The target is a helix-turn-helix (HTH) domain-containing protein from the bacterial phylum Chloroflexota, and the chain used here may be only one domain of it. HTH domains are best known for binding DNA.

Target sequence: MFGNKQRKQERLQEIAEVLQQHEAISQAALARQLQMNRATLHKDLADLEKAGILLAEDDAGRLSLFSWRRRR

The binder is a 74-residue minibinder whose contacts come mainly from two helices.

Starting design: GKLIIRIRPASSSGESDAELREVARDLSRALRRMIRRLRGEASPAEIARRARSIVDRFARENDVDLEVTIRFVQ

The predicted pose of the binder on its target:
């Protein structure tokens, strides 16, 4: 039987997937798309980084998954 | 007290990779934001370990040599 740990992992993966679909998204827009309040999202973003998924933020404060791949 | 992190290419030659220097700057910025986000959510030691793990993985995956400084300052 799956417990709270499994549901939390599924939620965190959903957040990461939405972040991956957007080049950049504000925290307000992310919260609206995920239908969660800002405080809950803020805590989940911290949990993502505790799990090793680093976030990036542009000058406008919009979020993305930190990534870099040397091209060419 | 707070954690301070600095990342830069390990080479100090004039042949430094401008792209790598820019990525090191971006990585440093992202990790500083992570440190702020995790303050109160994890201990300084846990945050430092996560930051080192992320940088080590990045350096290994991209075959780059990075100089990393992580310090706890009162």
């Amino acid at each position: 039987m799956f417990g709270n740990k499994q549901r939390k992992q599924e939620r965190l993966q959903e957040i990461a997937e939405v972040l991956q679909q957007h080049e950049a998204i504000s925290q307000a827009a992310l919260a609206r798309q995920l239908q969660m309040n800002r405080a809950t999202l803020h805590k989940d973003l911290a949990d993502l980084e505790k799990a090793g998924i680093l976030l990036a933020e542009d000058d406008a404060g919009r979020l993305s998954l930190f990534s870099w791949r040397r091209r060419r | 007290g707070k954690l301070i992190i600095r990342i830069r290419p390990a080479s100090s030659s004039g042949e430094s990779d401008a792209e790598l220097r820019e990525v090191a700057r971006d990585l440093s910025r992202a990790l500083r934001r992570m440190i702020r986000r995790l303050r109160g959510e994890a201990s300084p030691a846990e945050i430092a370990r996560r930051a080192r793990s992320i940088v080590d993985r990045f350096a290994r995956e991209n075959d780059v040599d990075l100089e990393v400084t992580i310090r706890f300052v009162q």

The site on the target has three parts. The first is a helical, charged surface with Lys43, Leu45, Ala46, Asp47, Glu49 and Lys50. The second is a turn and strand region comprising Gly52, Leu54, Leu55, Ala56, Glu57 and Leu63. The third is a C-terminal stretch with two aromatic residues, Phe66 and Trp68, followed by Arg69, Arg70 and Arg71.

In the starting design, helix 1 of the binder spans all three. Its Glu19 and Val23 pack on target Trp68, Asp26 and Leu27 on Phe66, Ala30 on Leu54 and Phe66, and Leu31 and Met34 on Leu54. Arg33 forms a salt bridge with Glu57 and Arg37 one with Glu49, while Leu38 covers Ala46 and Lys50. In helix 2, Arg50 and Arg57 hydrogen-bond through their side chains to the backbones of Lys50 and Gly52, Ile54 packs on Leu54, Phe58 on Phe66 and Trp68, and Asn62 on Trp68.

All the structures and binding outcomes below are computed from predicted interfaces; none has been measured. Each candidate is compared with the incumbent, the best design up to that point, which at first is the starting design.

## Candidate 1: D17W and L31S

Two substitutions are made together. Asp17, in the loop before helix 1, makes only slight contact with target Arg70. Leu31, in helix 1, packs on target Leu54. Predicted binding is weaker than the incumbent's, which stays in place. Neither Trp17 nor Ser31 makes a steady contact, and binder Glu19 loses its packing on Trp68. A small polar serine is probably a poor replacement for leucine against a leucine, but the pair does not show which substitution costs more.

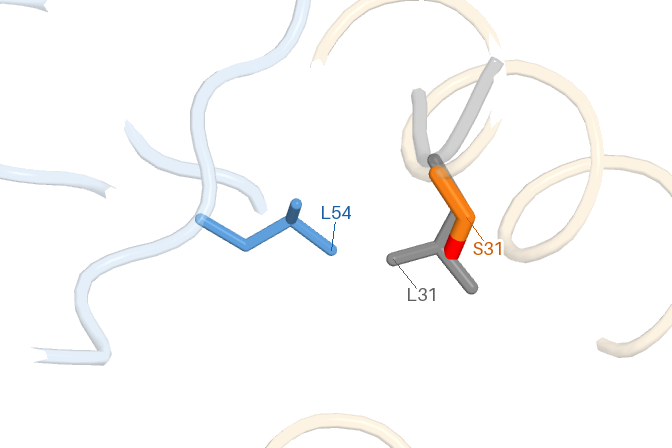
Close-up of L31S, with the old side chain in gray, the new one in orange and target Leu54 in blue. These views use one predicted model apiece and draw its polar contacts as dashes; the text follows the consensus of the predictions, so the two can differ.

## Candidate 2: A30L and R33Y

Both substitutions lie in helix 1. Ala30 packs on target Leu54 and Phe66; Arg33 packs on Glu57 and forms a salt bridge with it. The candidate comes out far behind in the prediction, and the incumbent is kept. Leu30 retains both of the alanine's contacts, and Tyr33 reaches Glu49, Leu55, Ala56, Glu57 and Leu63. The whole pose shifts, however: Glu19 and Val23 leave Trp68, and Leu31 leaves Leu54. The larger side chains may not fit the original arrangement, and Tyr33 cannot replace arginine's charge; the two effects are not separated.

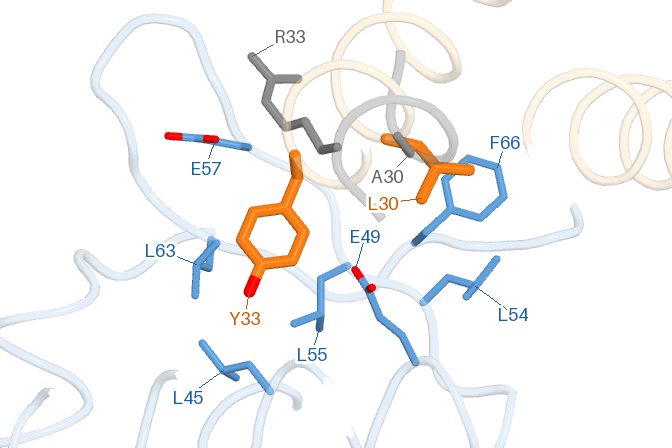
Close-up of R33Y and A30L, with target Leu45, Glu49, Leu54, Leu55, Glu57, Leu63 and Phe66.

## Candidate 3: L38V

Leu38, near the end of helix 1, packs on target Ala46 and the side chain of Lys50. Here it becomes valine, which is also hydrophobic but shorter. Predicted binding is much weaker, so the leucine stays. The model does not place this candidate reliably, so no new contacts can be described. Valine's smaller size may leave this contact underfilled.

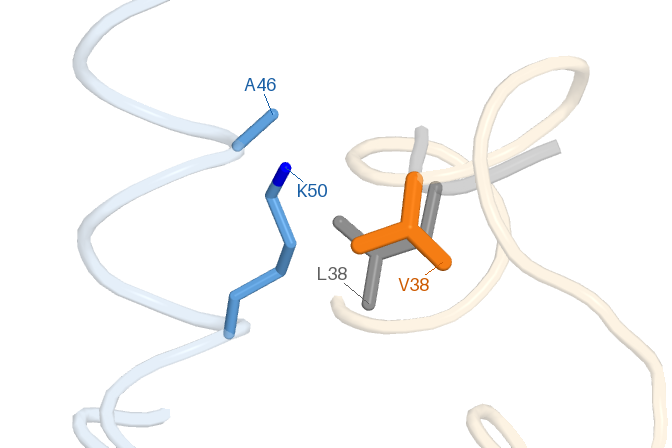
Close-up of L38V, the variant laid onto the earlier design's pose, with target Ala46 and Lys50.

## Candidate 4: A30Y and A42Q

Ala30 is changed again, this time to tyrosine, from its place against target Leu54 and Phe66. Alongside it, Ala42, in the loop between the helices, becomes glutamine; the alanine only grazes target Lys50. This candidate falls far behind the incumbent in the prediction and is not carried forward. Its placement is too uncertain for contacts to be read. Tyrosine's bulk may be hard to accommodate where alanine sits close to the target, though the glutamine could also contribute.

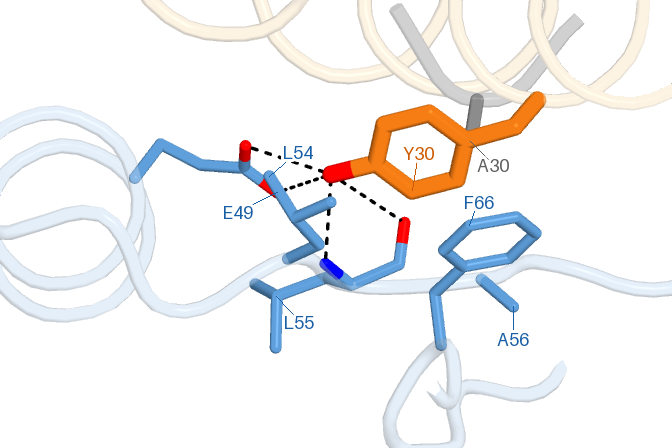
Close-up of A30Y, with target Glu49, Leu54, Leu55, Ala56 and Phe66.

## Candidate 5: E41S and R50K

Glu41, in the loop after helix 1, makes a hydrogen bond from its backbone to target Lys50. Arg50, in helix 2, packs on Lys50 and Gly52, and its side chain hydrogen-bonds to the backbone of Lys50. The substitutions are to serine and lysine. Predicted binding drops by a large margin, leaving the incumbent unchanged. Ser41 keeps only a marginal contact with Lys50, while Lys50 of the binder keeps the hydrogen bond but loses the packing. Lost contact may explain the drop, but the two positions cannot be told apart here.

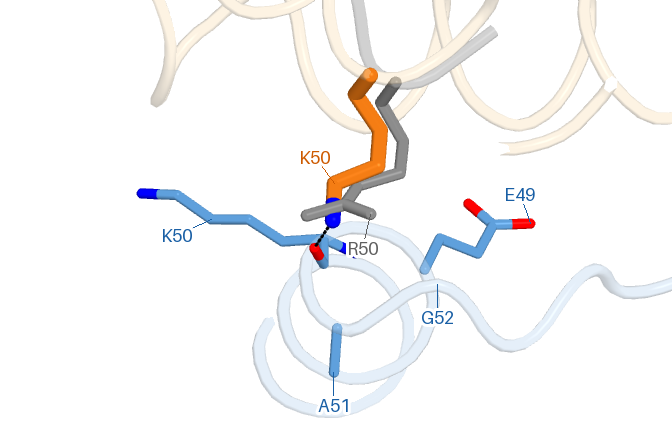
Close-up of R50K, with target Glu49, Lys50, Ala51 and Gly52.

## Candidate 6: E19F

Glu19, early in helix 1, packs on target Trp68. Phenylalanine replaces its acidic side chain with an aromatic one. In the prediction the two designs are level, and the incumbent keeps its glutamate. Phe19 packs on Trp68 just as Glu19 does. An aromatic residue suits a tryptophan, but any gain may be offset by the loss of a negative charge near the target's arginines.

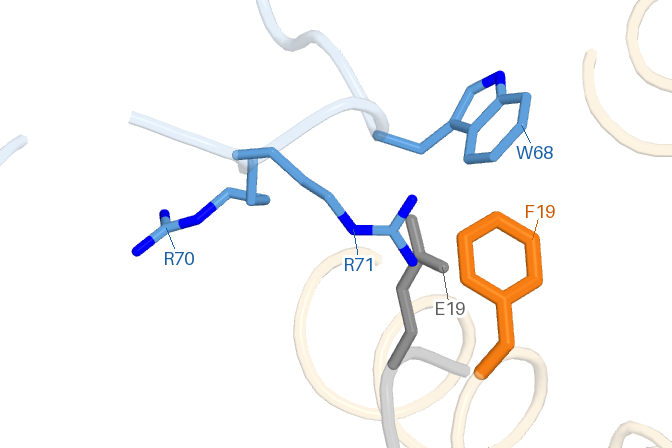
Close-up of E19F, with target Trp68, Arg70 and Arg71.

## Candidate 7: L27F

Leu27, in the middle of helix 1, packs on target Phe66. The substitution to phenylalanine keeps the position hydrophobic but makes the side chain larger and flat. The candidate comes out far behind in the prediction, and Leu27 remains. No dependable pose emerges, so the fate of the Phe66 contact is unknown. The likeliest problem is size: an aromatic ring may not fit in the space that leucine fills.

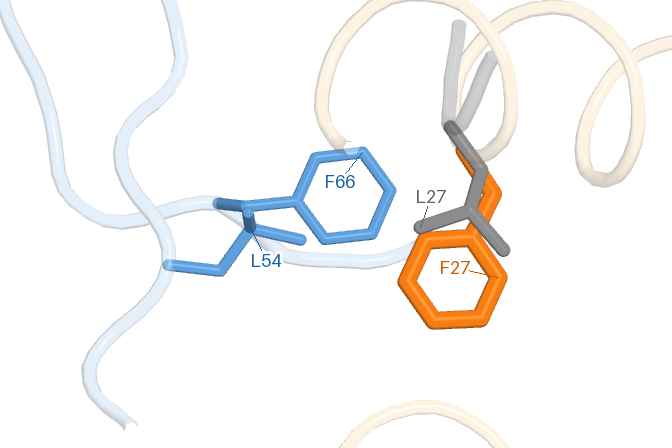
Close-up of L27F, with target Leu54 and Phe66.

## Candidate 8: R37I

Arg37, toward the end of helix 1, packs on target Leu45 and Ala46 and forms a salt bridge with Glu49. Isoleucine can offer hydrophobic contact but no charge. Predicted binding is far weaker, and the arginine is retained. The computed placement is too uncertain to show what Ile37 touches. Losing the positive charge opposite Glu49 is a plausible cause.

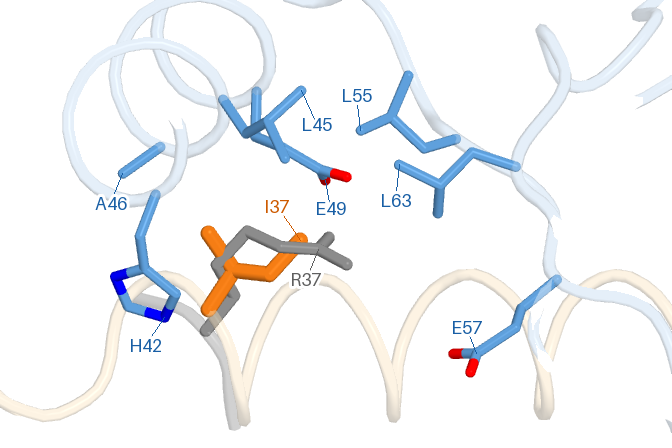
Close-up of R37I, with target His42, Leu45, Ala46, Glu49, Leu55, Glu57 and Leu63.

## Candidate 9: R37D and N62K

Arg37 changes again, now to aspartate, which reverses its charge. With it, Asn62, near the end of helix 2, becomes lysine; the asparagine packs on target Trp68. The incumbent survives, as this pair is predicted to bind much more weakly. Once more the interface is not modelled with confidence. Aspartate would be expected to repel Glu49 rather than attract it, although the contribution of Lys62 remains unresolved.

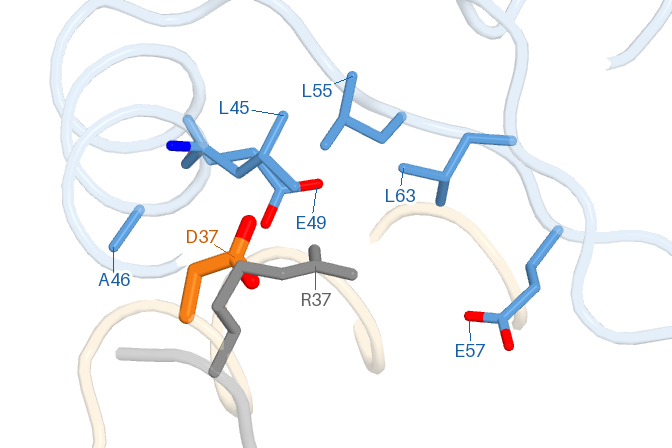
Close-up of R37D, the variant laid onto the earlier design's pose, with target Leu45, Ala46, Glu49, Leu55, Glu57 and Leu63.

## Candidate 10: L20M and L27F

The L27F substitution returns, at the position that packs on target Phe66, now accompanied by L20M. Leu20 is in helix 1 but has no steady contact with the target. The result is again a large loss of predicted binding, and neither substitution is kept. The pose is unreliable, so contacts cannot be compared. Since L27F alone gives a similarly large drop, the bulk of phenylalanine may be the main problem here too; the effect of Met20 is not isolated.

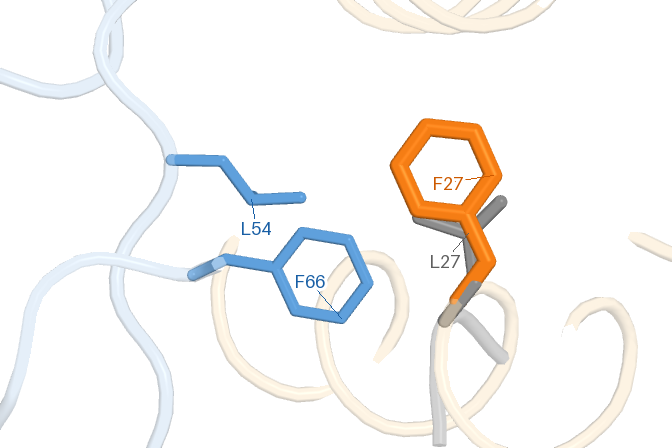
Close-up of L27F, with target Leu54 and Phe66.

## Candidate 11: V64L

Val64 lies in the loop after helix 2 and makes only slight contact with target Arg70. Leucine is also hydrophobic, but longer. This candidate comes out ahead in the prediction and becomes the new incumbent, so Leu64 is carried forward. The new side chain packs on Trp68, joining Val23, Phe58 and Asn62 around that residue. The added hydrophobic contact with a large aromatic surface probably accounts for the gain.

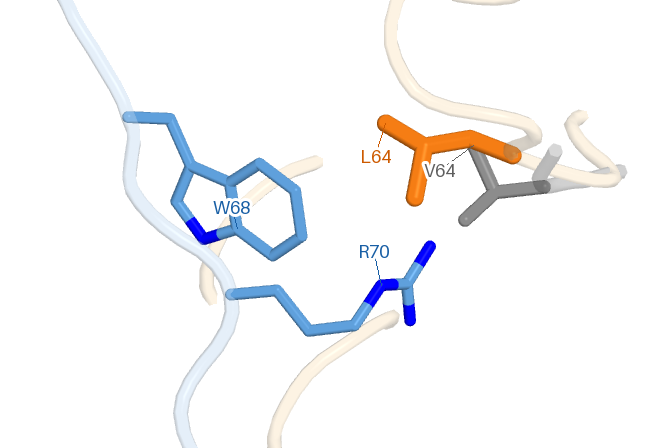
Close-up of V64L, with target Trp68 and Arg70.

## Candidate 12: R37L

In the new incumbent, Arg37 packs on target Leu45 and Ala46 and forms salt bridges with both Glu49 and Glu57. Leucine replaces it. Predicted binding falls sharply, and Arg37 stays. Leu37 does make contacts, packing on Ala46, Glu49 and Lys50, and binder Arg33 picks up a salt bridge with Glu49. Even so, Leu38 loses Ala46 and Asn62 loses Trp68. Hydrophobic packing seems not to make up for the charge lost beside two glutamates.

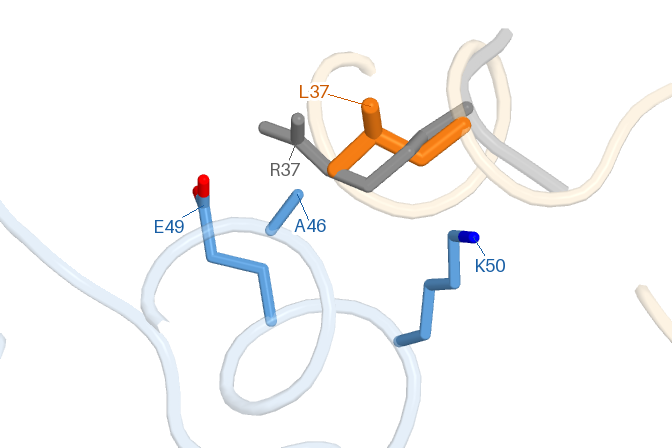
Close-up of R37L, the old binder laid onto the new pose, with target Ala46, Glu49 and Lys50.

## Candidate 13: S13E

Ser13 sits in the loop before helix 1, without steady contact with the target. Glutamate is larger and negatively charged. The prediction barely separates this candidate from the incumbent, which is retained. Glu13 makes no steady contact either, which fits the lack of any clear effect.

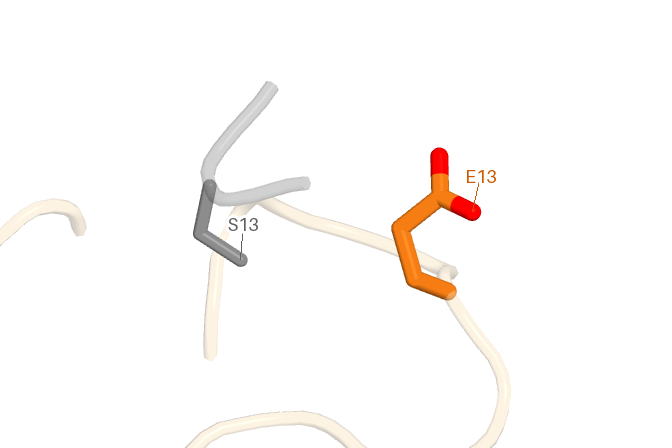
Close-up of S13E, the old binder laid onto the new pose, with no target residue close enough to be drawn.

## Candidate 14: A42M

Ala42, in the loop between the helices, just grazes target Lys50. Methionine gives it a long, flexible hydrophobic side chain. Predicted binding is weaker, and the alanine is kept. Met42 does pack on Lys50, but binder Arg37 loses its packing on Leu45. The new contact may come at the expense of a more valuable neighbor.

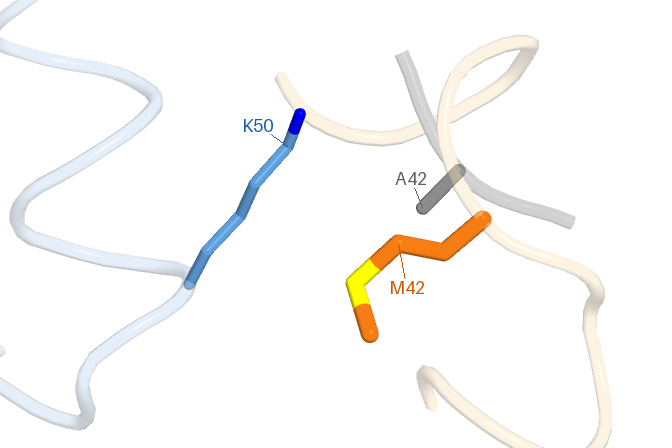
Close-up of A42M, with target Lys50.

## Candidate 15: L3H and R50L

Leu3, in the binder's first strand, has no steady contact with the target and becomes histidine. Arg50, in helix 2, packs on target Lys50, with a side-chain hydrogen bond to that residue's backbone, and becomes leucine. Predicted binding is stronger, so both substitutions enter the new incumbent. His3 still touches nothing steadily. Leu50 gives up the hydrogen bond but keeps the packing on Lys50. Removing a positive charge facing a lysine may help, but the contacts do not settle how much either substitution contributes.

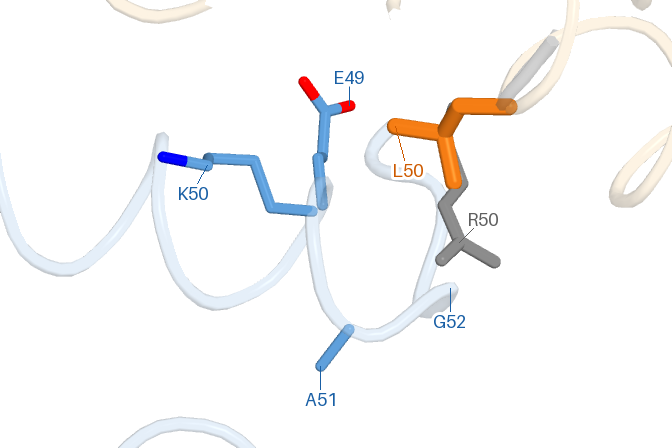
Close-up of R50L, with target Glu49, Lys50, Ala51 and Gly52.

## Candidate 16: E15A

Glu15 lies in the loop before helix 1 and has no steady target contact. Alanine removes its charge and most of its side chain. The candidate matches the incumbent closely in the prediction and is not adopted. Ala15 is equally free of steady contacts, so little direct effect on the interface would be expected.

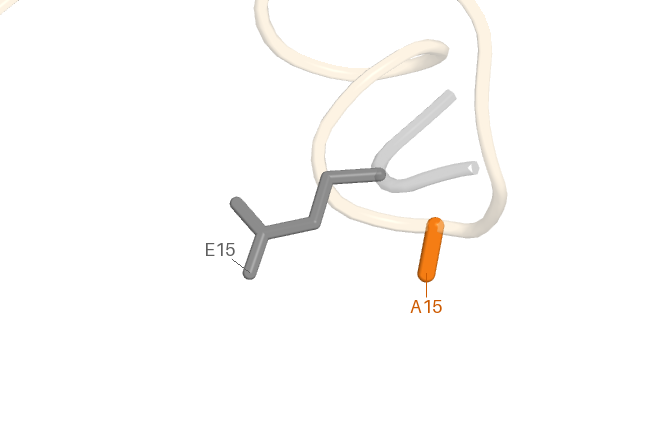
Close-up of E15A, the old binder laid onto the new pose, with no target residue close enough to be drawn.

## Candidate 17: K2E and S13E

Lys2, in the first strand, and Ser13, in the loop before helix 1, both lack steady contact with the target. Each becomes glutamate, so the first substitution reverses a charge and the second adds one. Predicted binding is essentially unchanged, and the incumbent stands. Neither glutamate gains a steady contact, and both positions appear to lie too far from the interface to matter much.

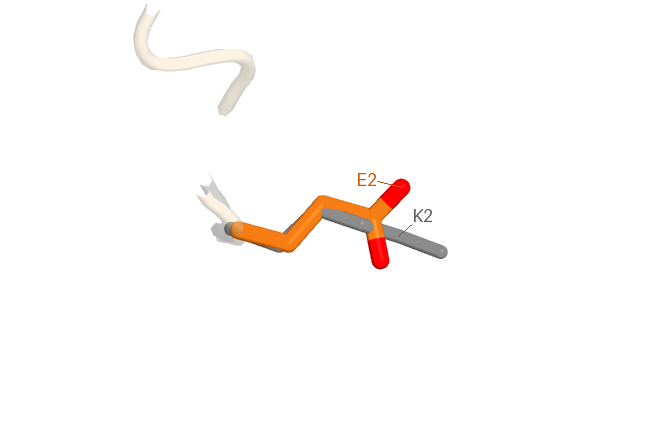
Close-up of K2E, with no target residue close enough to be drawn.

## Candidate 18: S12G and E41S

Ser12, in the loop before helix 1, has no steady contact and becomes glycine. Glu41 becomes serine; in this incumbent it forms a salt bridge with target Lys43, lies close to the like-charged Asp47, and hydrogen-bonds through its backbone to Lys50. There is no clear difference in predicted binding, and the incumbent remains. Gly12 touches nothing steadily, while Ser41 keeps the backbone hydrogen bond. The lost attraction to Lys43 may be balanced by relief from Asp47.

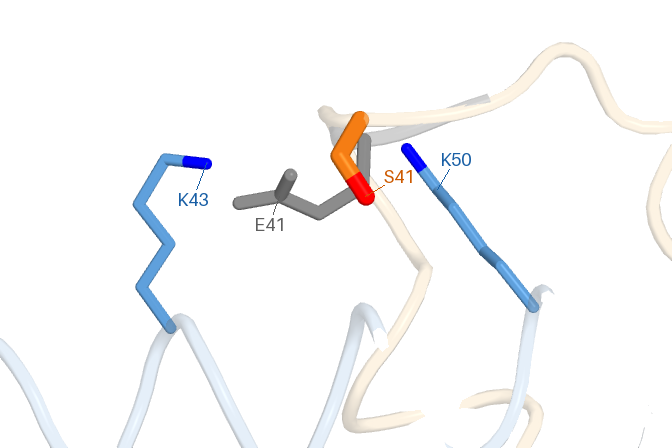
Close-up of E41S, with target Lys43 and Lys50.

## Candidate 19: R39A

Arg39 follows helix 1 in the loop and makes no steady contact with the target, despite its nearness to Arg37 and Leu38 in sequence. Alanine removes its long charged side chain. The two designs are predicted to bind about equally well, and Arg39 is kept. Ala39 has no steady contact either, consistent with a position that plays little direct part in the interface.

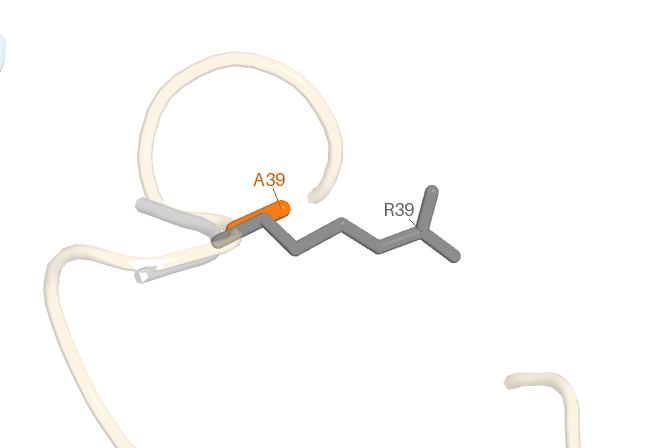
Close-up of R39A, with no target residue close enough to be drawn.

## The final design and what this target wants

The best design overall is the one from candidate 15, which carries V64L, L3H and R50L. It is predicted to bind more strongly than the starting design, and its interface is modelled with confidence.

Final design: GKHIIRIRPASSSGESDAELREVARDLSRALRRMIRRLRGEASPAEIARLARSIVDRFARENDLDLEVTIRFVQ

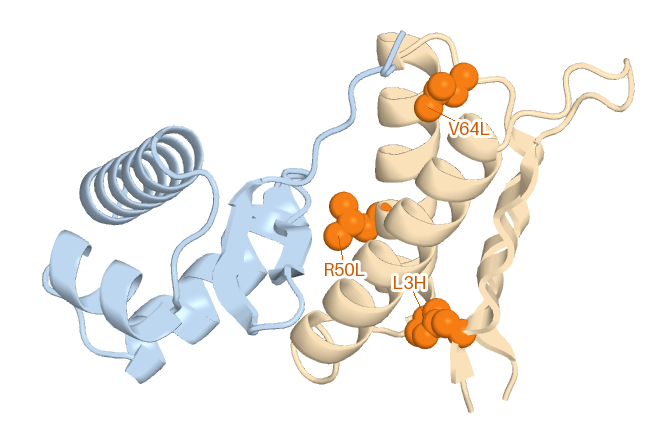
The whole final complex, with the target in pale blue, the binder in pale orange, and the side chains that differ from the start as orange spheres.

The predictions favor a binder that meets the target's aromatic patch with well-sized hydrophobic side chains. Around Trp68, Leu64 is the clearest improvement, supported by Val23, Phe58 and Asn62. Position 19 tolerates either glutamate or phenylalanine in the design where this was tried; in the final model, Glu19 also forms a salt bridge with Arg70. Against Phe66, leucine is favored at position 27, and phenylalanine should be avoided.

Along the rest of helix 1, Arg37 is the most firmly supported position. Isoleucine and leucine each cause a large predicted loss on their own, and aspartate does so alongside N62K. A positive charge facing Glu49 and Glu57 is therefore favored. Leu38 should not be shortened to valine. Ala30 is best left small, though more tentatively, since both larger residues were tried only with other substitutions. The same caution applies to keeping Arg33 near Glu57 and Leu31 against Leu54.

Near target Lys50, leucine at position 50 looks preferable to arginine, with the reservation that L3H came with it. Lysine there fared badly, but only together with E41S. Serine at position 41 makes no clear difference in the later design, so Glu41 does not appear essential. Ala42 is better left alone than enlarged to methionine, which gains a contact with Lys50 yet weakens predicted binding.

Changes at positions 13, 15 and 39, away from the contacts, have little predicted effect, and the pairs involving positions 2 and 12 are equally neutral. The broader lesson is that a new contact helps only if the existing ones survive: Leu64 adds packing on Trp68, whereas Tyr33, Leu37 and Met42 all make contacts in candidates that are predicted to bind less well.